Substitutions in a minibinder against a PIN domain-containing protein

The target is a PIN domain-containing protein from Verrucomicrobiota.

Target sequence: MVIYLDTSALIKLYLIESGSEELDQVVVSQDEPLPIWEIQEAELHNAFRLKVFRSEISEEAANQLAMNFRELKRKGFYYTPDLDRFELIPTFHQFSRHTQTLGCRTLDILHVVCAHLIEADTFISYDQRQCRLAEKIGLTVKTP

Starting binder sequence: MEELIAELRQALRELEPRLEALGERYKRLRDSSDGSPSSKEARREVYREFWRLLRKVFRVEQRLFEAQDELEAAEEAQ

The two are predicted to dock like this:
Amino acid sequence: MVIYLDTSALIKLYLIESGSEELDQVVVSQDEPLPIWEIQEAELHNAFRLKVFRSEISEEAANQLAMNFRELKRKGFYYTPDLDRFELIPTFHQFSRHTQTLGCRTLDILHVVCAHLIEADTFISYDQRQCRLAEKIGLTVKTP
Amino acid sequence: MEELIAELRQALRELEPRLEALGERYKRLRDSSDGSPSSKEARREVYREFWRLLRKVFRVEQRLFEAQDELEAAEEAQ
């Protein structure tokens, strides 16, 4: 079973908030490491920094969250999916046709493209635009 | 507030060695995997135990940082 977490879901693994317990049950039910590609990693680290800018967490807390992510990666709880760049860009252009009606931004679309290309069984996001795009593409969507 | 911080630090001291041991065990099982069903099941068992303990640790860490921030804010307002 392959589950894809966008950044809105991924951050809930590190910051406990509404929905975290339900998300935990979904993550525990799979028997493989989670797919994390370079775009997700970059977006996650920036999300921690934005929380400091917005005064939602301290810099010290953000540093701990980043360290926690690096430790999970080192211990093998994540893997980097093998994405074919010759499929990535054409697939992106195909999916971005929906932007005119859904208003998706580039990173929103890239999450859905990645989930599609890795044949994710479940796409998990709390972002409504990503969820609508994923449904349009035929992915199974969950917002726990 | 300082008493809560001390309690949360103590909880982390008790939980973190268990978490480290599970994480190292998971890593060893991943590194030595032969892809067999029994190898995958052993890994899955440790994965579930690790993940559950990790979430408990994250809850304690979050509470600790929140308590520290409240203490610092109170001290700065003085």
């Amino acid at each position: 079973m392959v589950i894809y977490l966008d950044t809105s879901a991924l951050i809930k693994l590190y910051l406990i908030e509404s929905g975290s317990e339900e998300l935990d049950q979904v993550v525990v039910s799979q028997d493989e490491p989670l797919p994390i590609w370079e775009i997700q990693e970059a977006e996650l680290h920036n999300a921690f920094r934005l929380k400091v800018f917005r005064s939602e967490i301290s810099e010290e807390a953000a540093n701990q969250l980043a360290m926690n992510f690096r430790e999970l990666k080192r211990k093998g709880f994540y893997y980097t999916p093998d994405l074919d760049r010759f499929e990535l860009i054409p697939t992106f252009h195909q999916f971005s046709r929906h932007t005119q009606t859904l208003g998706c931004r580039t990173l929103d679309i890239l999450h859905v493209v990645c989930a599609h290309l890795i044949e994710a069984d479940t796409f998990i996001s709390y972002d409504q635009r990503q969820c609508r795009l994923a449904e349009k593409i035929g992915l199974t969507v969950k917002t726990p | 507030m300082e008493e809560l911080i001390a309690e949360l630090r103590q909880a982390l001291r008790e939980l973190e060695p268990r978490l480290e041991a599970l994480g190292e065990r998971y890593k060893r099982l991943r590194d030595s995997s032969d892809g067999s069903p029994s190898s995958k099941e052993a890994r899955r068992e440790v994965y579930r135990e690790f993940w559950r303990l990790l979430r408990k640790v994250f809850r304690v860490e979050q509470r600790l940082f929140e308590a520290q921030d409240e203490l610092e804010a109170a001290e700065e307002a003085q």

All structures, and the effects of each sequence change, are inferred from computer predictions rather than measured.

Does the F58M candidate hold onto the target as well as its parent, the starting design?

Result: No, it is predicted to hold on less well. The binder's Phe58, in helix 2, packs against target Leu13, Tyr14 and Asn68. Methionine keeps the last two but loses Leu13, suggesting that a broad, rigid ring fills this site better than a flexible chain. The parent, always the best design so far, stays as it is.

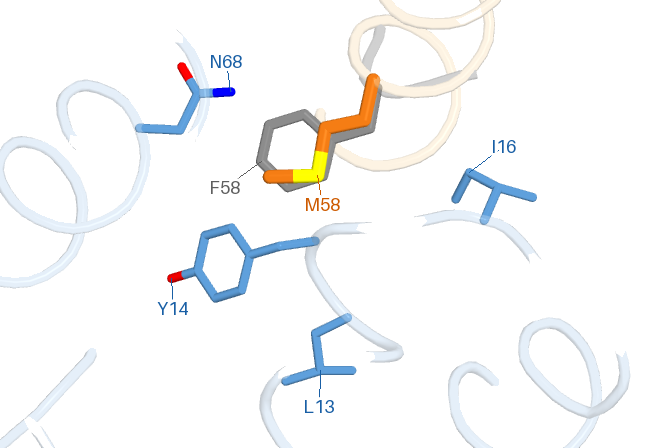
F58M beside target Leu13, Tyr14, Ile16 and Asn68, with the old side chain gray, the new one orange and target residues blue. These views use one predicted model apiece and draw its polar contacts as dashes; the text goes by what most predictions agree on, which may be fewer bonds.

Is F65W, further along helix 2, worth making?

Result: Not for binding; little change is expected. Phe65 rests on target Glu60, Ala61 and Gln64, whereas tryptophan meets Leu15, Ala61 and Leu65. The larger ring seems to trade one set of contacts for a comparable one, and new salt bridges elsewhere bring no evident benefit. Phe65 stays.

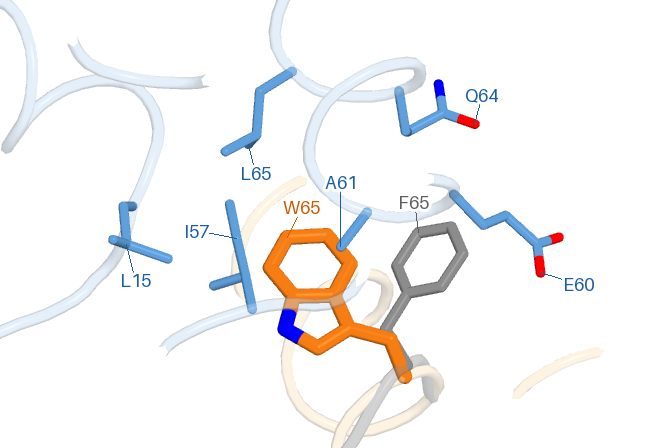
F65W with target Leu15, Glu60, Ala61, Gln64 and Leu65.

Is the K27Y candidate worse at binding than the parent?

Result: Yes, it is predicted to be worse. Lys27, in helix 1, only grazes target Arg74 and Lys75, and tyrosine grazes Lys75 alone. Elsewhere, binder Trp51 loses contact with target Val28. That may contribute, but the local contacts do not explain the decline. The substitution is dropped.

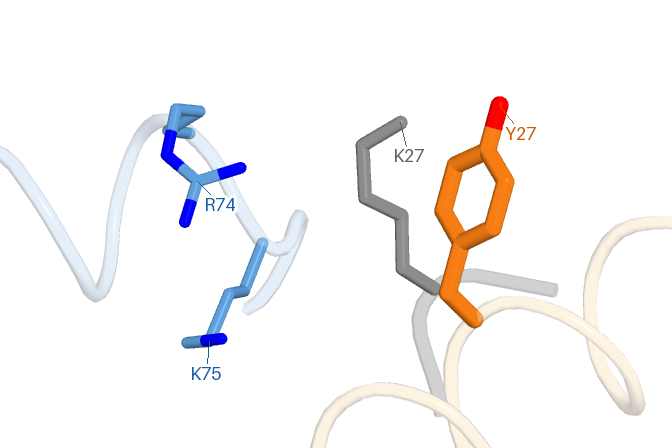
K27Y near target Arg74 and Lys75.

What is the consequence for binding of Y26H together with F65V?

Result: Greatly reduced binding is predicted. In the parent, Tyr26 of helix 1 lies against target Phe77, and Phe65 covers target Glu60, Ala61 and Gln64. The candidate cannot be placed reliably on the target, so its contacts are unknown. Shrinking both aromatic side chains plausibly removes useful packing, but neither substitution can be singled out. Both are discarded.

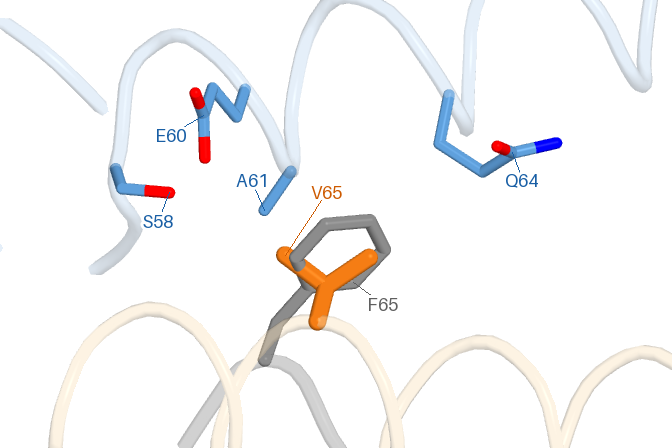
F65V with target Ser58, Glu60, Ala61 and Gln64.

Does combining E20I with F58Y do anything to binding?

Result: Yes, it weakens predicted binding. Isoleucine cannot form the salt bridge that Glu20, in helix 1, makes with target Lys75. Tyrosine adds a hydroxyl to the ring that sits against target Leu13, Tyr14 and Asn68, which could be costly if buried without a partner. Either might matter, and the modelled arrangement is too uncertain to tell. The parent stands.

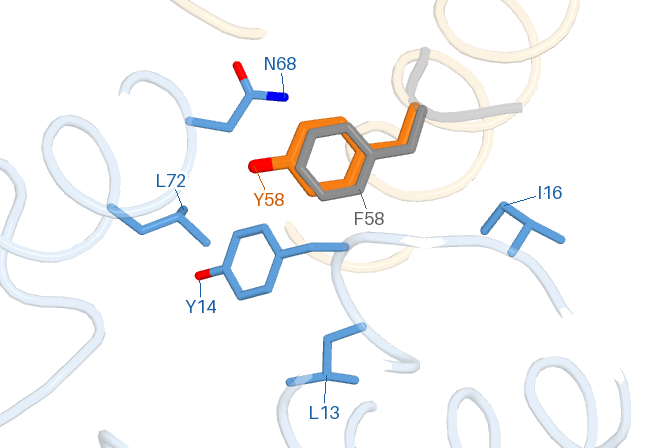
F58Y among target Leu13, Tyr14, Ile16, Asn68 and Leu72.

Does the Q62Y candidate grip the target as well as the parent?

Result: No, a weaker hold is predicted. Gln62, in helix 2, packs against Ile16 in a target loop and hydrogen-bonds to its backbone. No dependable structure of the complex emerges with tyrosine, but a bulky ring would probably struggle to reproduce the amide's bond. Gln62 is retained.

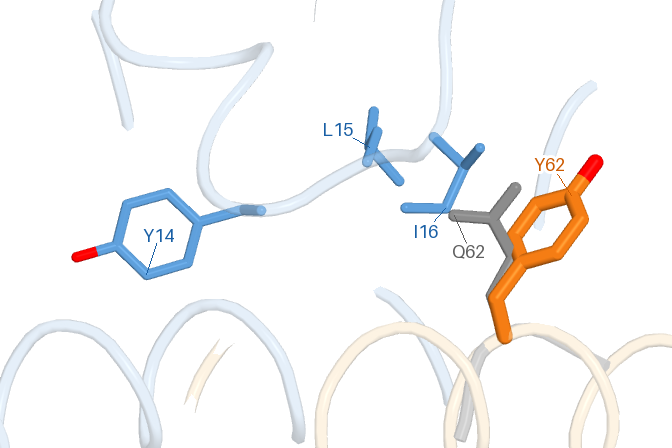
Q62Y beside target Tyr14, Leu15 and Ile16.

Are R43K and F50E, both in helix 2, worth making together?

Result: Probably not; binding is predicted to fall. Arg43 forms a salt bridge with target Glu32, while lysine finds no lasting partner. Phe50 packs against target Leu72, Lys75 and Phe77; glutamate pairs with Lys75 and still touches Phe77 but leaves Leu72. Binder Leu54 and Phe58 gain contacts, but Glu20 and Glu24 each lose a salt bridge and Tyr26 loses its packing. A charge on this largely hydrophobic patch is a plausible cause, though its effect is not isolated. Neither substitution is kept.

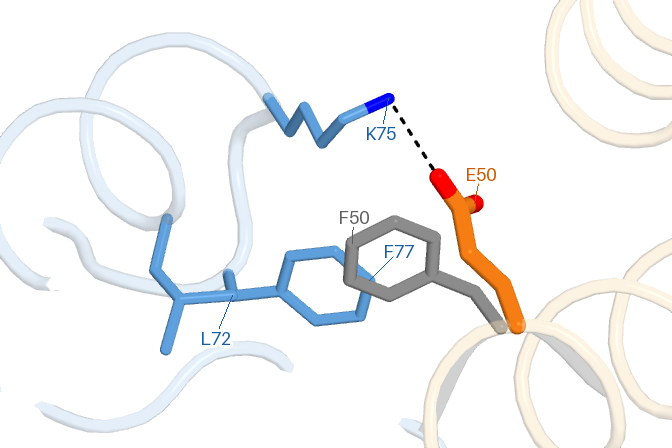
F50E with target Leu72, Lys75 and Phe77.

Is the candidate carrying E24L and R43E worse at binding than the parent?

Result: No, they are predicted to be comparable. Glu24, in helix 1, forms salt bridges with target Arg74 and Lys75, whereas leucine merely brushes Lys75. At binder position 43, glutamate gives up the bridge to target Glu32 and makes no steady contact. These ion pairs appear dispensable, perhaps because water competes for the charges. The parent is unchanged.

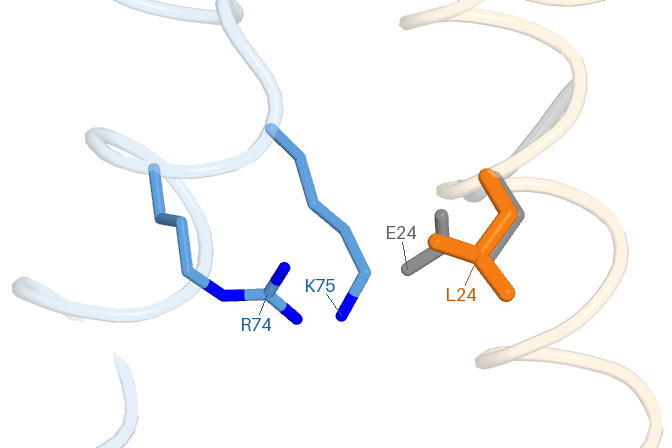
E24L near target Arg74 and Lys75.

How does the pair F65Y and D69N affect binding?

Result: Reduced binding is predicted. Tyr65 keeps target Ala61 and Gln64 and adds a hydrogen bond to Gln64, but loses the packing on Glu60. A turn along helix 2, Asn69 skims target Ser58 as aspartate does. Binder Tyr47 gains target Gln30, while binder Trp51 loses target Val28. The cause is not isolated, but an extra hydrogen bond evidently does not guarantee a gain. Both substitutions are set aside.

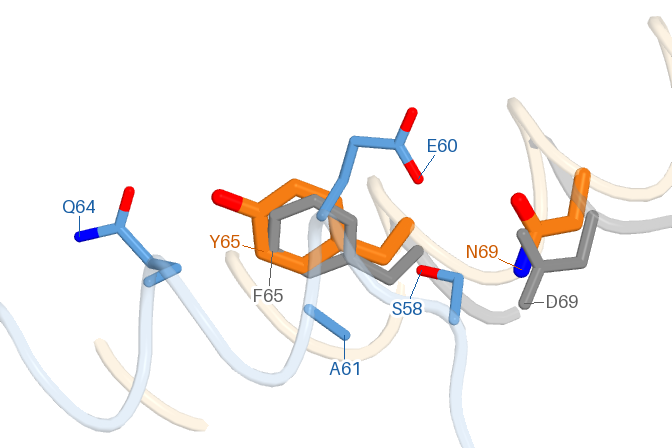
F65Y and D69N with target Ser58, Glu60, Ala61 and Gln64.

Does G23Y do anything to binding at all?

Result: Yes, it is predicted to strengthen it. Gly23, in helix 1, has no side chain and hardly reaches target Lys75. Tyrosine packs against target Lys75 and Phe77 and hydrogen-bonds to the Lys75 backbone. Filling this space seems to outweigh the loss of binder Glu24's bridge to target Arg74 and binder Arg30's contact with target Pro33. Replacing glycine may also steady the helix. This candidate becomes the parent.

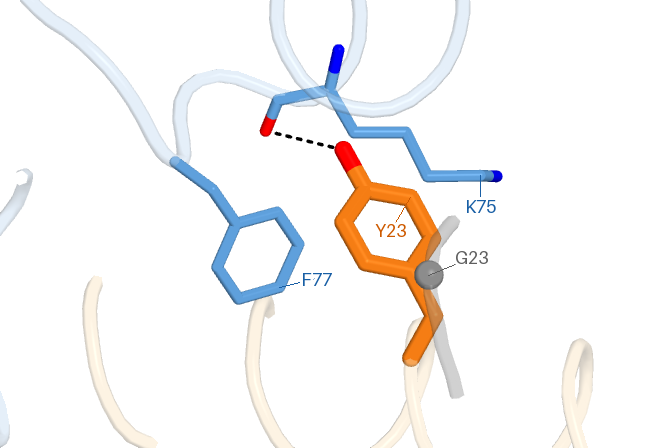
G23Y beside target Lys75 and Phe77.

Does the R59V candidate hold on as well as this new parent?

Result: Yes, about as well, according to the prediction. Arginine and valine at this helix 2 position both lean on target Ile16, so a short nonpolar side chain appears sufficient. Binder Tyr23 loses its hydrogen bond to the target backbone without a clear penalty. With no gain, Arg59 stays.

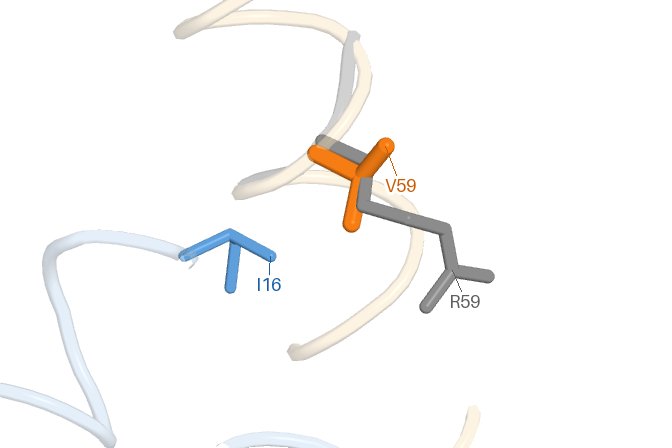
R59V next to target Ile16.

Would Y26Q be worthwhile?

Result: Probably not; binding is expected to fall. Tyr26 packs against target Phe77, which glutamine scarcely reaches. Binder Tyr23 also loses its hydrogen bond, but R59V tolerates the same loss, so the missing aromatic packing is the likelier cause. This also fits the earlier decline of the pair containing Y26H. Tyr26 is retained.

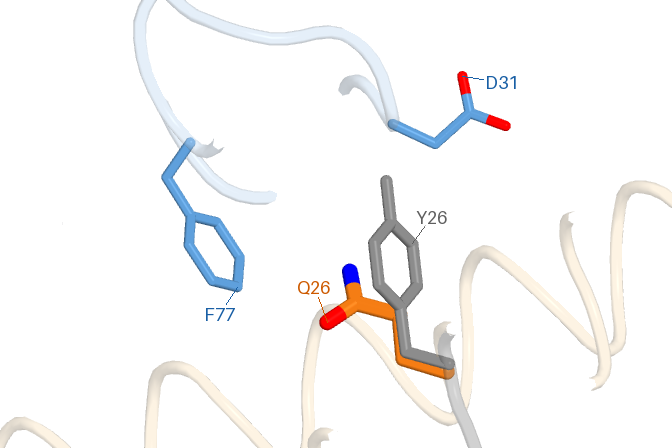
Y26Q with target Asp31 and Phe77.

Is the R55F candidate worse at binding than the parent?

Result: No, it is predicted to be better. In the parent, Arg55 of helix 2 lies against target Asp24 and forms a salt bridge with it. Phenylalanine still touches Asp24 and also covers target Leu13, Val27 and Val28, a hydrophobic surface that probably suits a ring better than a charge. Binder Tyr47 gains packing and a backbone hydrogen bond at target Glu32, and binder Arg52 reaches target Val28. Binder Tyr23's hydrogen bond and Arg43's bridge to target Asp31 are lost. R55F joins G23Y in the parent.

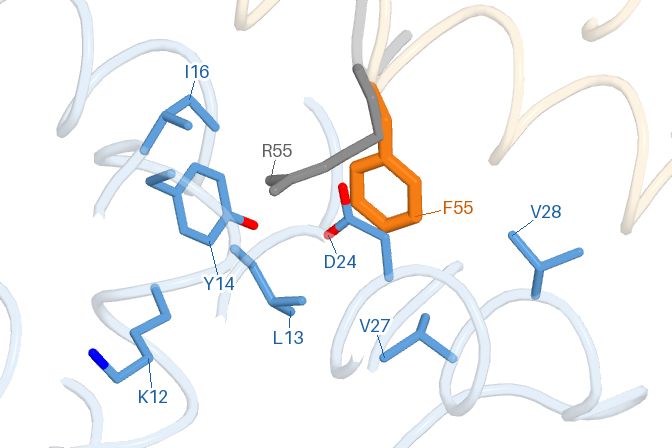
R55F among target Leu13, Asp24, Val27 and Val28.

What is the consequence for binding of K27R together with Q68K?

Result: Enhanced binding is predicted. Neither lysine nor arginine at binder position 27 has a steady target contact in these structures. Gln68, late in helix 2, has none either, but lysine there forms a salt bridge with target Glu60. That new pair is a plausible explanation, although neither substitution is tested alone. Both are carried forward.

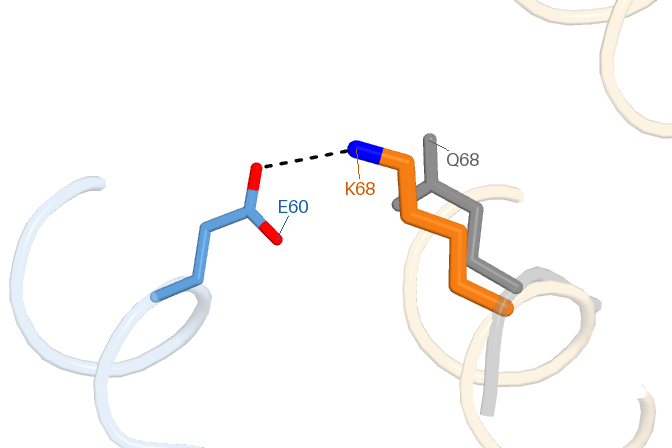
Q68K near target Glu60.

Does D69Q make any difference to binding?

Result: Not really; it is predicted to be neutral. Asp69, in helix 2, only brushes target Ser58, and glutamine makes similarly faint contact with Ile57 and Ser58. The position seems too peripheral for this change to matter, and Asp69 stays.

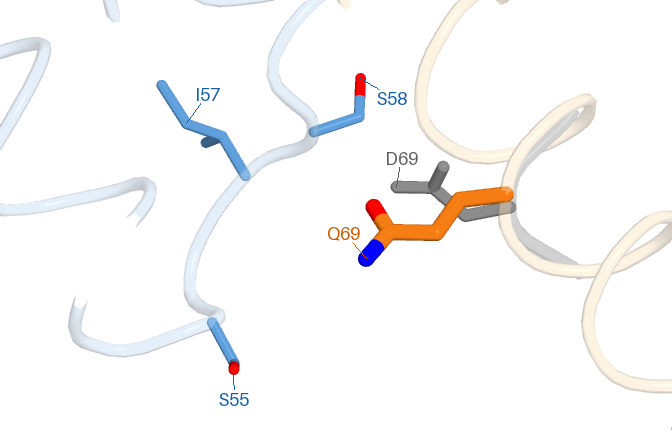
D69Q with target Ser55, Ile57 and Ser58.

Does the R44K candidate still hold onto the target as well as the parent?

Result: Yes, it is expected to hold about as well. At this helix 2 position, arginine and lysine both pack against target Asp31 and form a salt bridge with it, so either positive side chain appears to serve. The parent keeps Arg44.

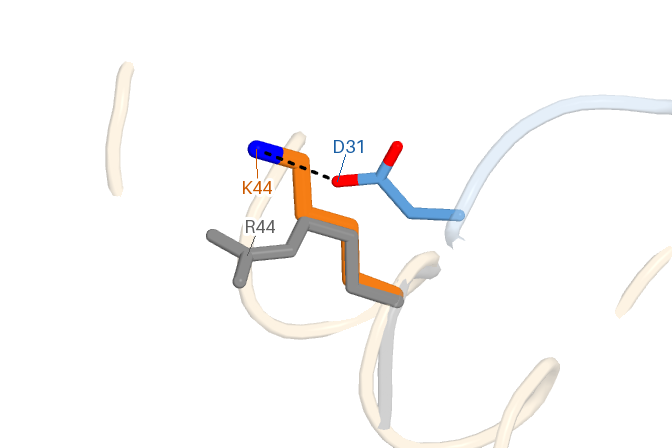
R44K beside target Asp31.

The best design overall carries G23Y, K27R, R55F and Q68K. It is predicted to bind far better than the starting design, and its interface is modelled with confidence.

Final binder sequence: MEELIAELRQALRELEPRLEALYERYRRLRDSSDGSPSSKEARREVYREFWRLLFKVFRVEQRLFEAKDELEAAEEAQ

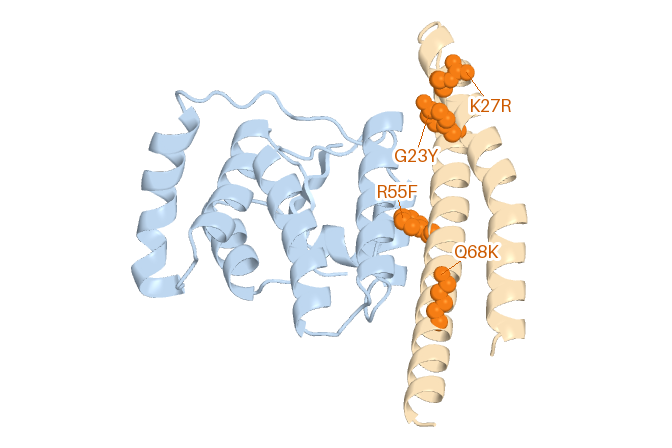
The whole final complex, with the target pale blue, the binder pale orange and the side chains that differ from the start shown as orange spheres.

Against this target, the predictions favor aromatic side chains over the hydrophobic patches. Binder Tyr23, Tyr26, Tyr47, Phe50 and Trp51 gather around target Phe77, and binder Leu54 rests on target Leu72, though positions 47, 51 and 54 are never varied. Binder Phe55 covers target Leu13, Val27 and Val28, and binder Phe58 meets target Leu13 and Tyr14. Binder position 65, over target Ala61, accepts phenylalanine or tryptophan.

Around this core, the favored design uses polar side chains: Gln62 bonds to the backbone of target Ile16, positive residues at binder positions 44 and 68 face target Asp31 and Glu60, and binder Glu20 pairs with target Lys75. Binder positions 24, 43, 59 and 69 each tolerate at least some change.

The predictions argue against giving up the rings at binder positions 26 and 58, and against tyrosine at 27 or 62. With less certainty, because each comes paired with another substitution, they also disfavor glutamate at 50, tyrosine at 58, and valine or tyrosine at 65. They favor adding a ring where it can reach hydrophobic target surface, even at the cost of a salt bridge.